The target was a phosphoesterase HXTX domain-containing protein from Mucilaginibacter: MLLLRPDDRICAEISSYKKFAAGLIGDYPSMGSTAHISVSKYTRKKPYIMRPAIETLQPKLKGMPAVTLQINNFKFFVHKNNTYTIYAAIEATYQSDNWFAALGKQLHISKSQLTPHITIARSINENCFYKLWPHFKYITFRQRFMINSLTVLERETLNSQSKWSIFHEFMFEHKTAASFA

The starting design was a 93-residue minibinder: SMSDPEAIEEIKKALKEIEEKMKGKVDPEFLAEVRELVMEVLESDEESRRELAEFLRESLKNGEFSPLDLIHLHTLLKILLKKAKKRKEEGGS

The two are predicted to dock like this:
């Protein structure tokens, strides 16, 4: 899995919204996951493929700056199977749109495939959605945070019950401001 | 255990499925480059075809294939062609 990680403050706030949701609909599969922005999934590959792929991407991604993103309230997706995903929406700004376009270009991902969001409840049924959405629709949730890296997660084994671990992290650059004495 | 004709057929079927799944999701120029490299592997040697077929079977096993899987496929194709060229040079020239 390829993802962007928000800071601990955002992770804690998202966790509290997930606990609120679980209080209304009961425990649900995605309630325990740490907050993240998903960029792409992948099927586990052997290291002799993954290492060269990372080496090819490293110089391209190293030149990308860290980015400040803003959460702007909750929205939802409707899926083909009549399920819904409630998420914290990332505000589209000139800066964030250009940043995600650059990321997509380096990863060969069409811009239309990059809808940045932080999931609250993934693929819940219609009954659960109607219990949650009236509450989330009117919540004001506006927070700014910085993204400093792109994280590659993998499972340690081919077993789907295996724990996810960090395989690699692409660190973004911070612009250096001139110091004035 | 996969025969060479079986590997060839699996590669062709997988390429068609990948092109359908990736339509509108990735840069079409990148997808076209992957297609060209697959054709080069099909024309190389049996070892390369077998390894490619195994990779594709594993990658498509769950019915999911992502742009990152496509990047890994591109990387593997470059590796296989480099290895096939080295084998040809060591065995023939």
């Amino acid at each position: 899995m390829l993802l962007l990680r928000p800071d601990d403050r955002i992770c804690a706030e998202i966790s509290s919204y997930k606990k609120f949701a679980a209080g209304l609909i009961g425990d649900y599969p995605s309630m325990g996951s740490t907050a993240h922005i998903s960029v792409s999934k992948y099927t586990r590959k052997k290291p002799y493929i993954m290492r060269p792929a990372i080496e090819t991407l490293q110089p391209k991604l190293k030149g990308m700056p860290a980015v400040t993103l803003q959460i702007n309230n909750f929205k939802f997706f409707v899926h083909k199977n009549n399920t819904y995903t409630i998420y914290a929406a990332i505000e589209a700004t000139y800066q964030s749109d250009n940043w995600f376009a650059a990321l997509g270009k380096q990863l060969h991902i069409s811009k239309s495939q990059l809808t940045p969001h932080i999931t609250i409840a993934r693929s819940i049924n219609e009954n659960c959605f109607y219990k949650l959405w009236p509450h989330f629709k009117y919540i004001t949730f506006r927070q700014r945070f910085m993204i400093n890296s792109l994280t590659v997660l993998e499972r340690e084994t081919l077993n789907s019950q295996s724990k996810w671990s960090i395989f690699h992290e692409f660190m973004f650059e911070h612009k250096t401001a001139a110091s004035f004495a | 255990s996969m025969s060479d004709p079986e590997a060839i057929e699996e590669i062709k079927k997988a390429l068609k499925e990948i092109e359908e799944k990736m339509k509108g999701k990735v840069d079409p120029e990148f997808l076209a480059e992957v297609r060209e490299l697959v054709m080069e592997v099909l024309e190389s040697d049996e070892e390369s075809r077998r390894e490619l077929a195994e990779f594709l079977r594993e990658s498509l096993k769950n019915g999911e294939f992502s742009p990152l899987d496509l990047i890994h496929l591109h990387t593997l194709l470059k590796i296989l062609l480099k290895k096939a060229k080295k084998r040809k040079e060591e065995g023939g020239s």

The site ran from target L2 and S40, through the loop carrying Y42, T43 and K45, onto a largely hydrophobic helical surface around I49. The binder laid its fourth helix across it, flanked by its third, while a binder loop paired with the target backbone at H108 and S110. All structures, and all verdicts on whether binding rose, fell or held, were computed rather than measured. Each candidate was made from and compared with the best design so far, the template.

The first candidate, L76Q, changed a fourth-helix leucine that rested on target I49. It was predicted to underperform the template. No reliable pose emerged, so I can only infer that a polar amide suited this hydrophobic contact poorly.

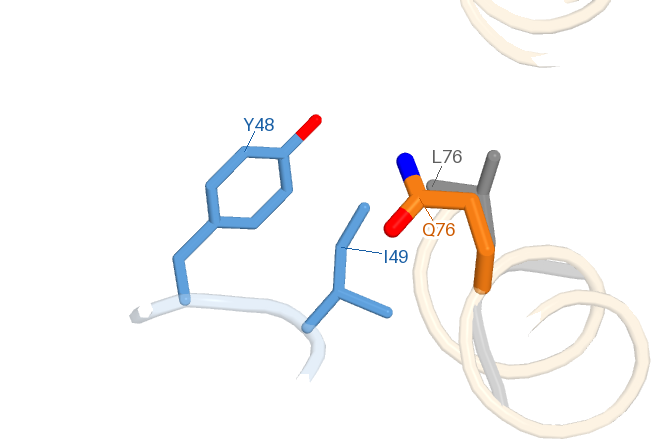
L76Q overlaid on the template's pose near target Y48 and I49, with the old side chain gray, the new one orange and target residues blue. Dashes in these pictures mark polar contacts in a single prediction; only those that persist from model to model count as bonds in the text.

D69Y replaced a fourth-helix aspartate that lay against target Y42 and T43, hydrogen-bonded to the T43 backbone and formed a salt bridge with K45. In predicted binding, the advantage went to the template. The candidate could not be placed with confidence, but losing the carboxylate was the likely cost.

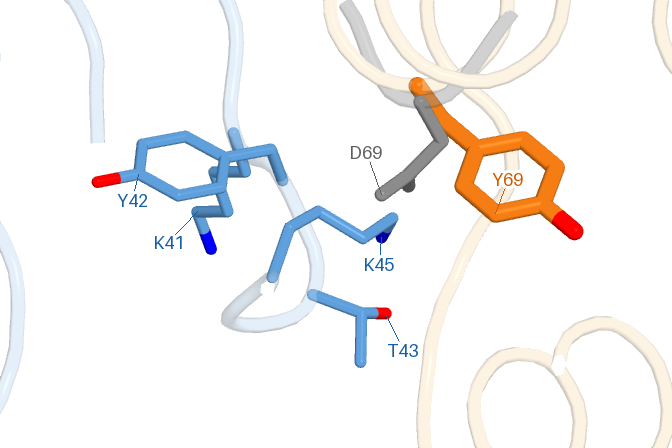
D69Y overlaid on the template's pose, with target K41, Y42, T43 and K45.

F30A removed a second-helix ring that leaned on target H108. The computed effect on binding was detrimental. The pose was again uncertain; alanine was presumably too short to cover the histidine.

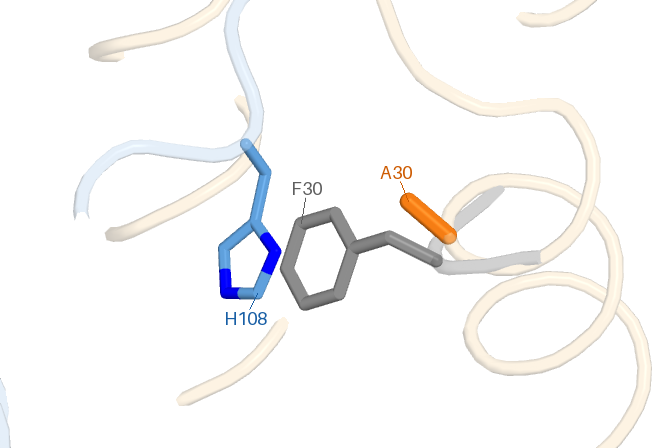
F30A overlaid on the template's pose beside target H108.

L68V shortened a residue early in the fourth helix that touched target L2 and Y42 and hydrogen-bonded through its backbone to S40. Judged against the template, the predicted effect was a large improvement, and the substitution was carried forward. Valine sat against L2, S40 and Y42, while that backbone bond and one from binder S59 to target K45 disappeared. These contacts do not explain so large a gain, though leucine's shape may have fitted awkwardly.

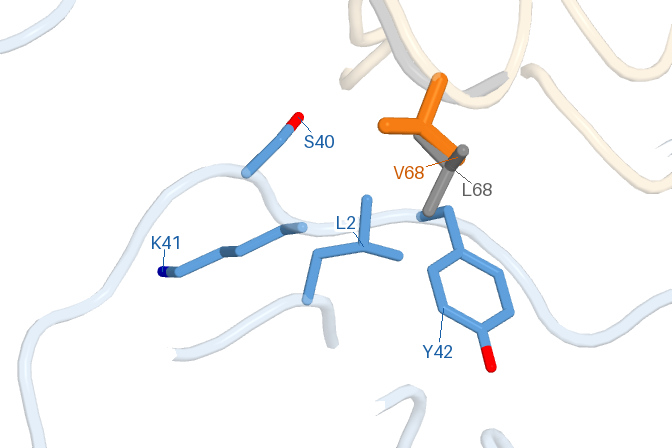
L68V among target L2, S40, K41 and Y42.

H72F exchanged a fourth-helix histidine that, in the new template, contacted target Y42 and K45 and hydrogen-bonded to the latter. This binder was predicted to outbind the template and took its place. Phenylalanine kept both neighbors and also reached target I49, M50 and A53, and binder S59 regained its bond to K45. A nonpolar ring probably suited this mostly hydrophobic patch better than imidazole.

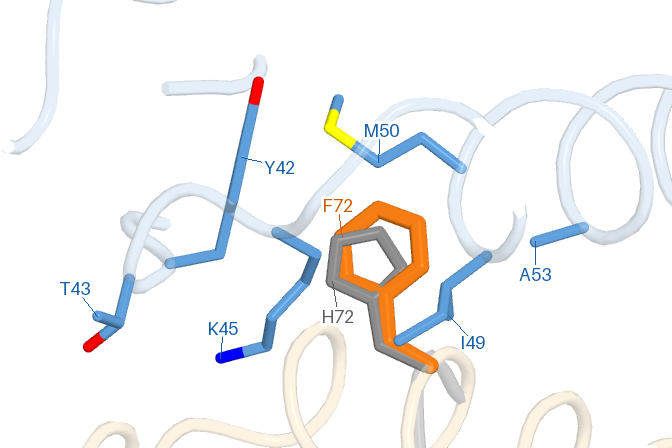
H72F with target Y42, K45, I49, M50 and A53.

V68M, made on L68V+H72F, replaced the valine lying against target L2, S40 and Y42. The modelled comparison was a tie, so valine stayed. Methionine kept Y42 and restored the backbone bond to S40 but gave up L2, plausibly an even trade.

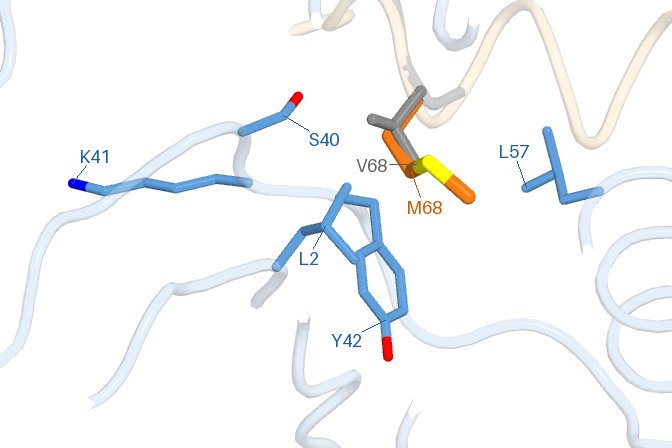
V68M with target L2, S40, Y42 and L57.

E51K reversed the charge of a third-helix glutamate that hydrogen-bonded to target Y48. Its effect on predicted binding was unfavorable. Lysine found no lasting partner, and its inability to accept a hydrogen bond from the tyrosine hydroxyl may account for the loss.

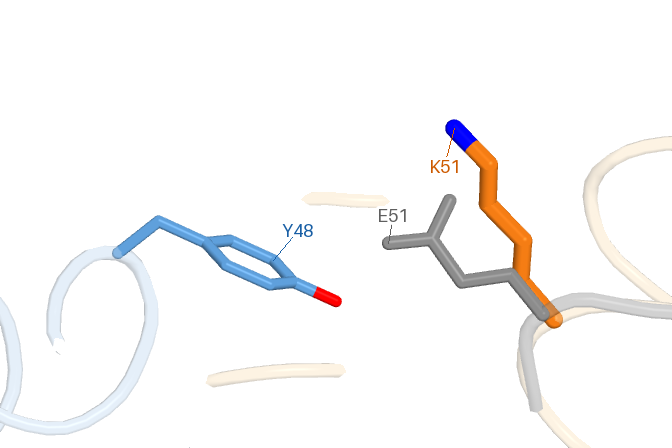
E51K beside target Y48.

F30D put a carboxylate in place of the ring resting on target H108. Relative to the template, computed binding fell sharply. Aspartate still touched H108 and even hydrogen-bonded to it, and the fourth helix gained some packing. However, the backbone bonds from binder K25 to target S110 and binder D27 to target H108 were lost. Together with F30A, this suggested that the ring helped hold the neighboring loop against the target.

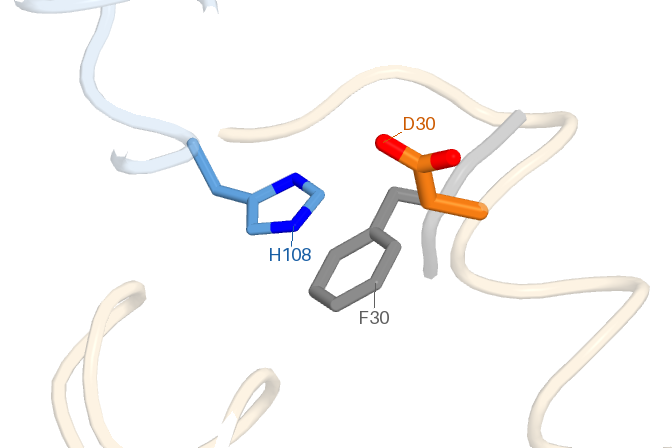
F30D beside target H108.

V68F placed an aromatic ring where valine met target L2, S40 and Y42. The candidate was predicted to bind better than the template, and the substitution was kept. Phenylalanine retained L2 and Y42, made the backbone bond to S40 and extended to target L57 and V152. Binder I71 also reached L57, while binder S66 swapped its hydrogen bond to target K41 for packing. Filling a deeper hydrophobic recess probably helped. Size alone cannot be the explanation, since valine had beaten leucine and tied with methionine.

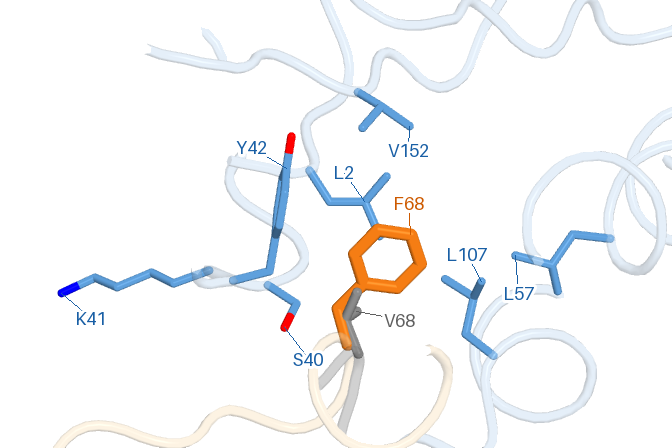
V68F with target L2, S40, Y42, L57 and V152.

V26S, made on L68V+H72F with position 68 now phenylalanine, altered a loop residue whose backbone hydrogen-bonded to target S110. Neither design had the predicted advantage, and the template stood. Serine bonded to the backbone of target H108 instead, apparently exchanging one polar link for another.

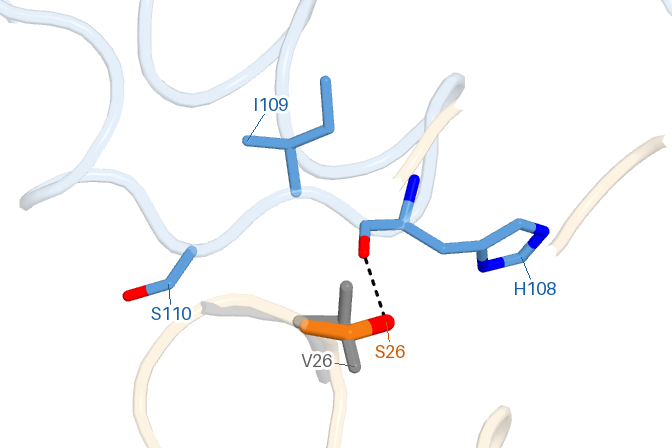
V26S alongside target H108, I109 and S110.

E64Q neutralized a loop glutamate that had no persistent contact with the target. The computed effect on binding was neutral, and it was not retained. Glutamine only grazed target T43, consistent with a position at the fringe of the interface.

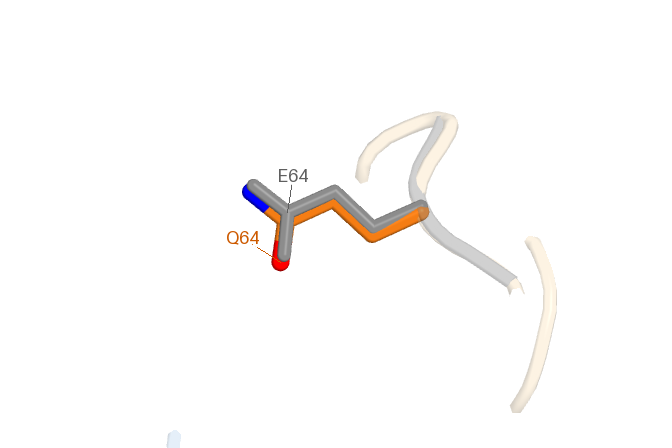
E64Q, with no target residue near enough to be drawn.

L76M changed the leucine that by now lay against both target Y48 and I49. Against the template, the prediction was a reduction in binding. Methionine touched only I49, and the hydrogen bonds from binder E51 to target Y48 and binder S59 to target K45 dropped out. Hydrophobicity alone seemed insufficient; leucine's branched shape may have steadied this edge of the site.

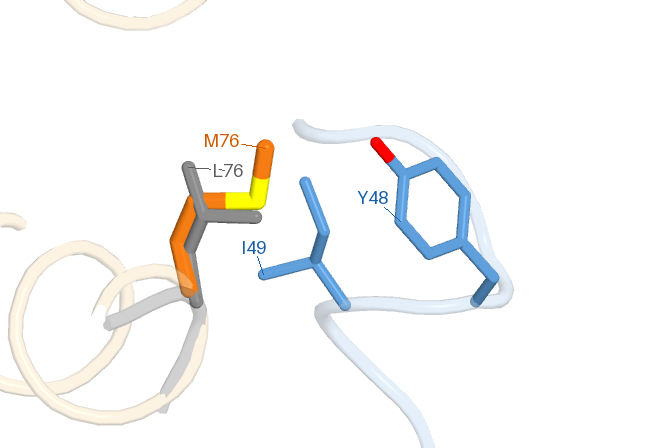
L76M near target Y48 and I49.

T75M lengthened a fourth-helix residue seated on target P52 and A53. This binder was predicted to match the template, so threonine remained. Methionine added a contact with target I49, perhaps too little to repay the cost of ordering a flexible side chain.

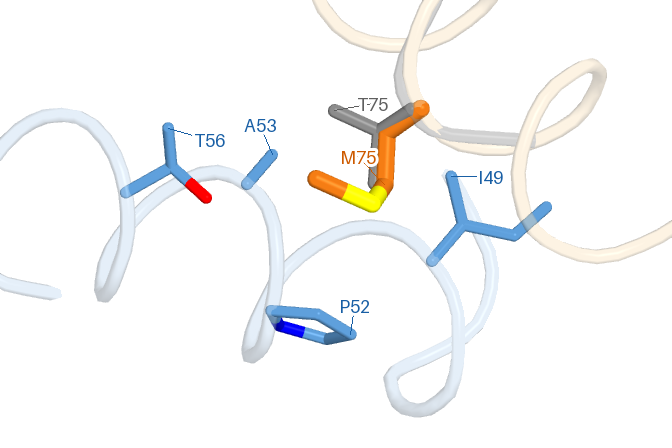
T75M with target I49, P52, A53 and T56.

K25E reversed the charge of a loop lysine that paired backbone to backbone with target S110 and rested against Q113. Modelled binding came out level, leaving the template unchanged. Glutamate preserved both interactions, although binder I71 slipped off target L57. Charge probably mattered little because the hydrogen bond belonged to the main chain.

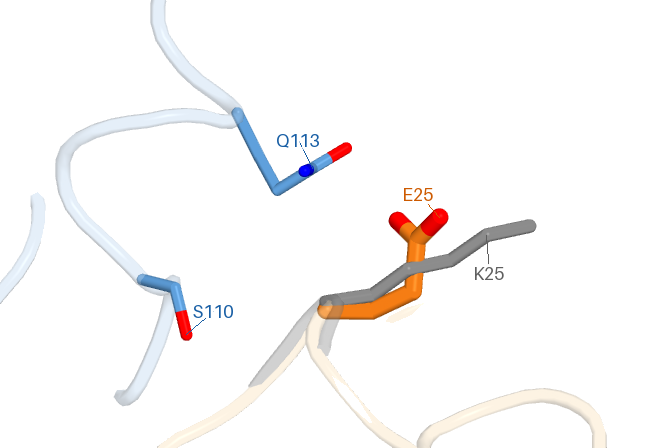
K25E beside target S110 and Q113.

D69F replaced the aspartate that touched target Y42, hydrogen-bonded to the T43 backbone and paired with K45. The predicted effect on binding was severely detrimental. The ring merely brushed K45, and a restored bond from binder S66 to the target K41 backbone did not compensate. As with tyrosine, the likely problem was that an aromatic group could not stand in for a compact, charged hydrogen-bond acceptor.

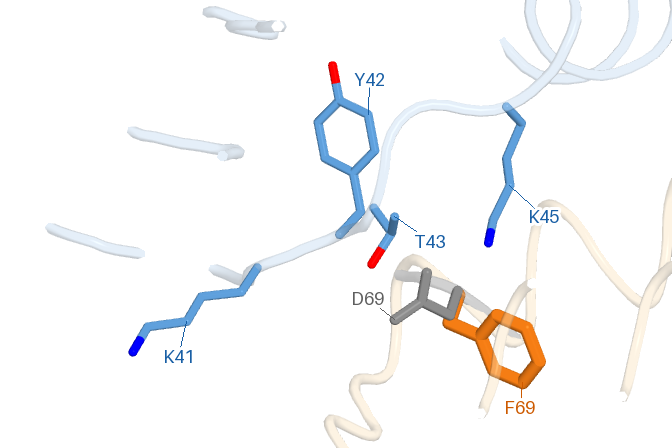
D69F with target K41, Y42, T43 and K45.

L76K introduced a charge where leucine contacted target Y48 and I49. Judged against the template, the computed result was a large reduction in binding. Lysine stayed on I49 and hydrogen-bonded to Y48, but binder E51 lost its own bond to that tyrosine. Contacts also shifted farther away, with binder F68 losing its backbone bond to target S40. The lysine may have competed with E51 while bringing charge onto a surface better suited to leucine.

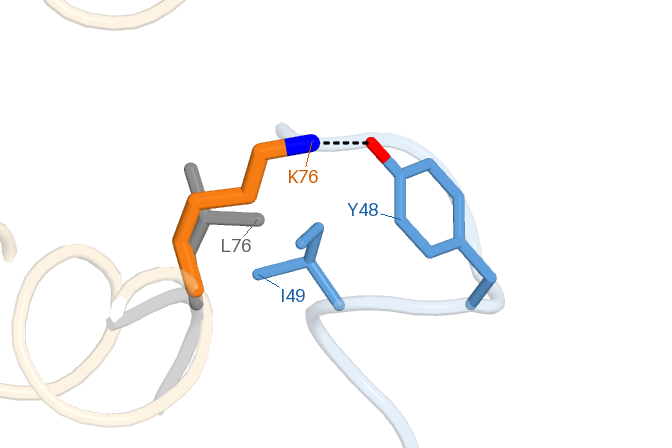
L76K near target Y48 and I49.

The best design overall was L68F+H72F relative to the start, and it was predicted to bind far better than the starting design, with a confidently modelled interface: SMSDPEAIEEIKKALKEIEEKMKGKVDPEFLAEVRELVMEVLESDEESRRELAEFLRESLKNGEFSPFDLIFLHTLLKILLKKAKKRKEEGGS

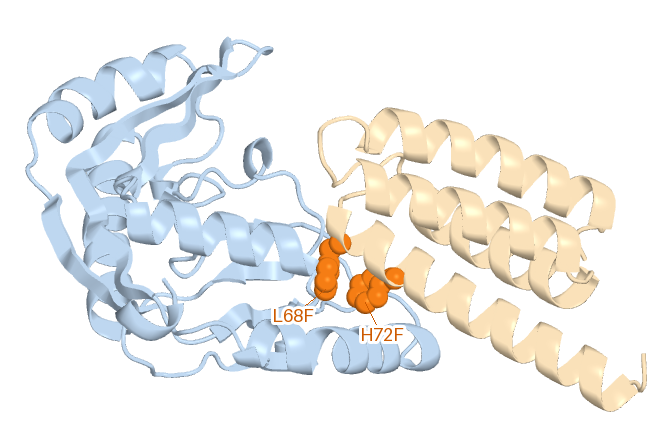
The whole final complex, with the target pale blue, the binder pale orange and the L68F+H72F side chains as orange spheres.

For this target, the predictions favored a helix presenting hydrophobic rings on either side of a charged anchor. Phenylalanine did best at binder position 68, reaching target L2, Y42, L57 and V152, and at 72, covering target Y42, I49, M50 and A53. Between them, aspartate was preferred at 69 to engage target K45 and the T43 backbone. Support came from binder L76 on target Y48 and I49, binder E51 bonded to target Y48, and binder F30 on target H108, beside the loop that paired with the target backbone.

Binder positions 25, 26, 64 and 75 tolerated the single substitution tried at each, without predicted gain. The predictions argued against aromatic residues at 69, a positive charge at 51, a small or acidic residue at 30, and polar, charged or unbranched replacements for leucine at 76. They also gave no reward for a new side-chain hydrogen bond at 30 or 76, where it came with the loss of established ones nearby.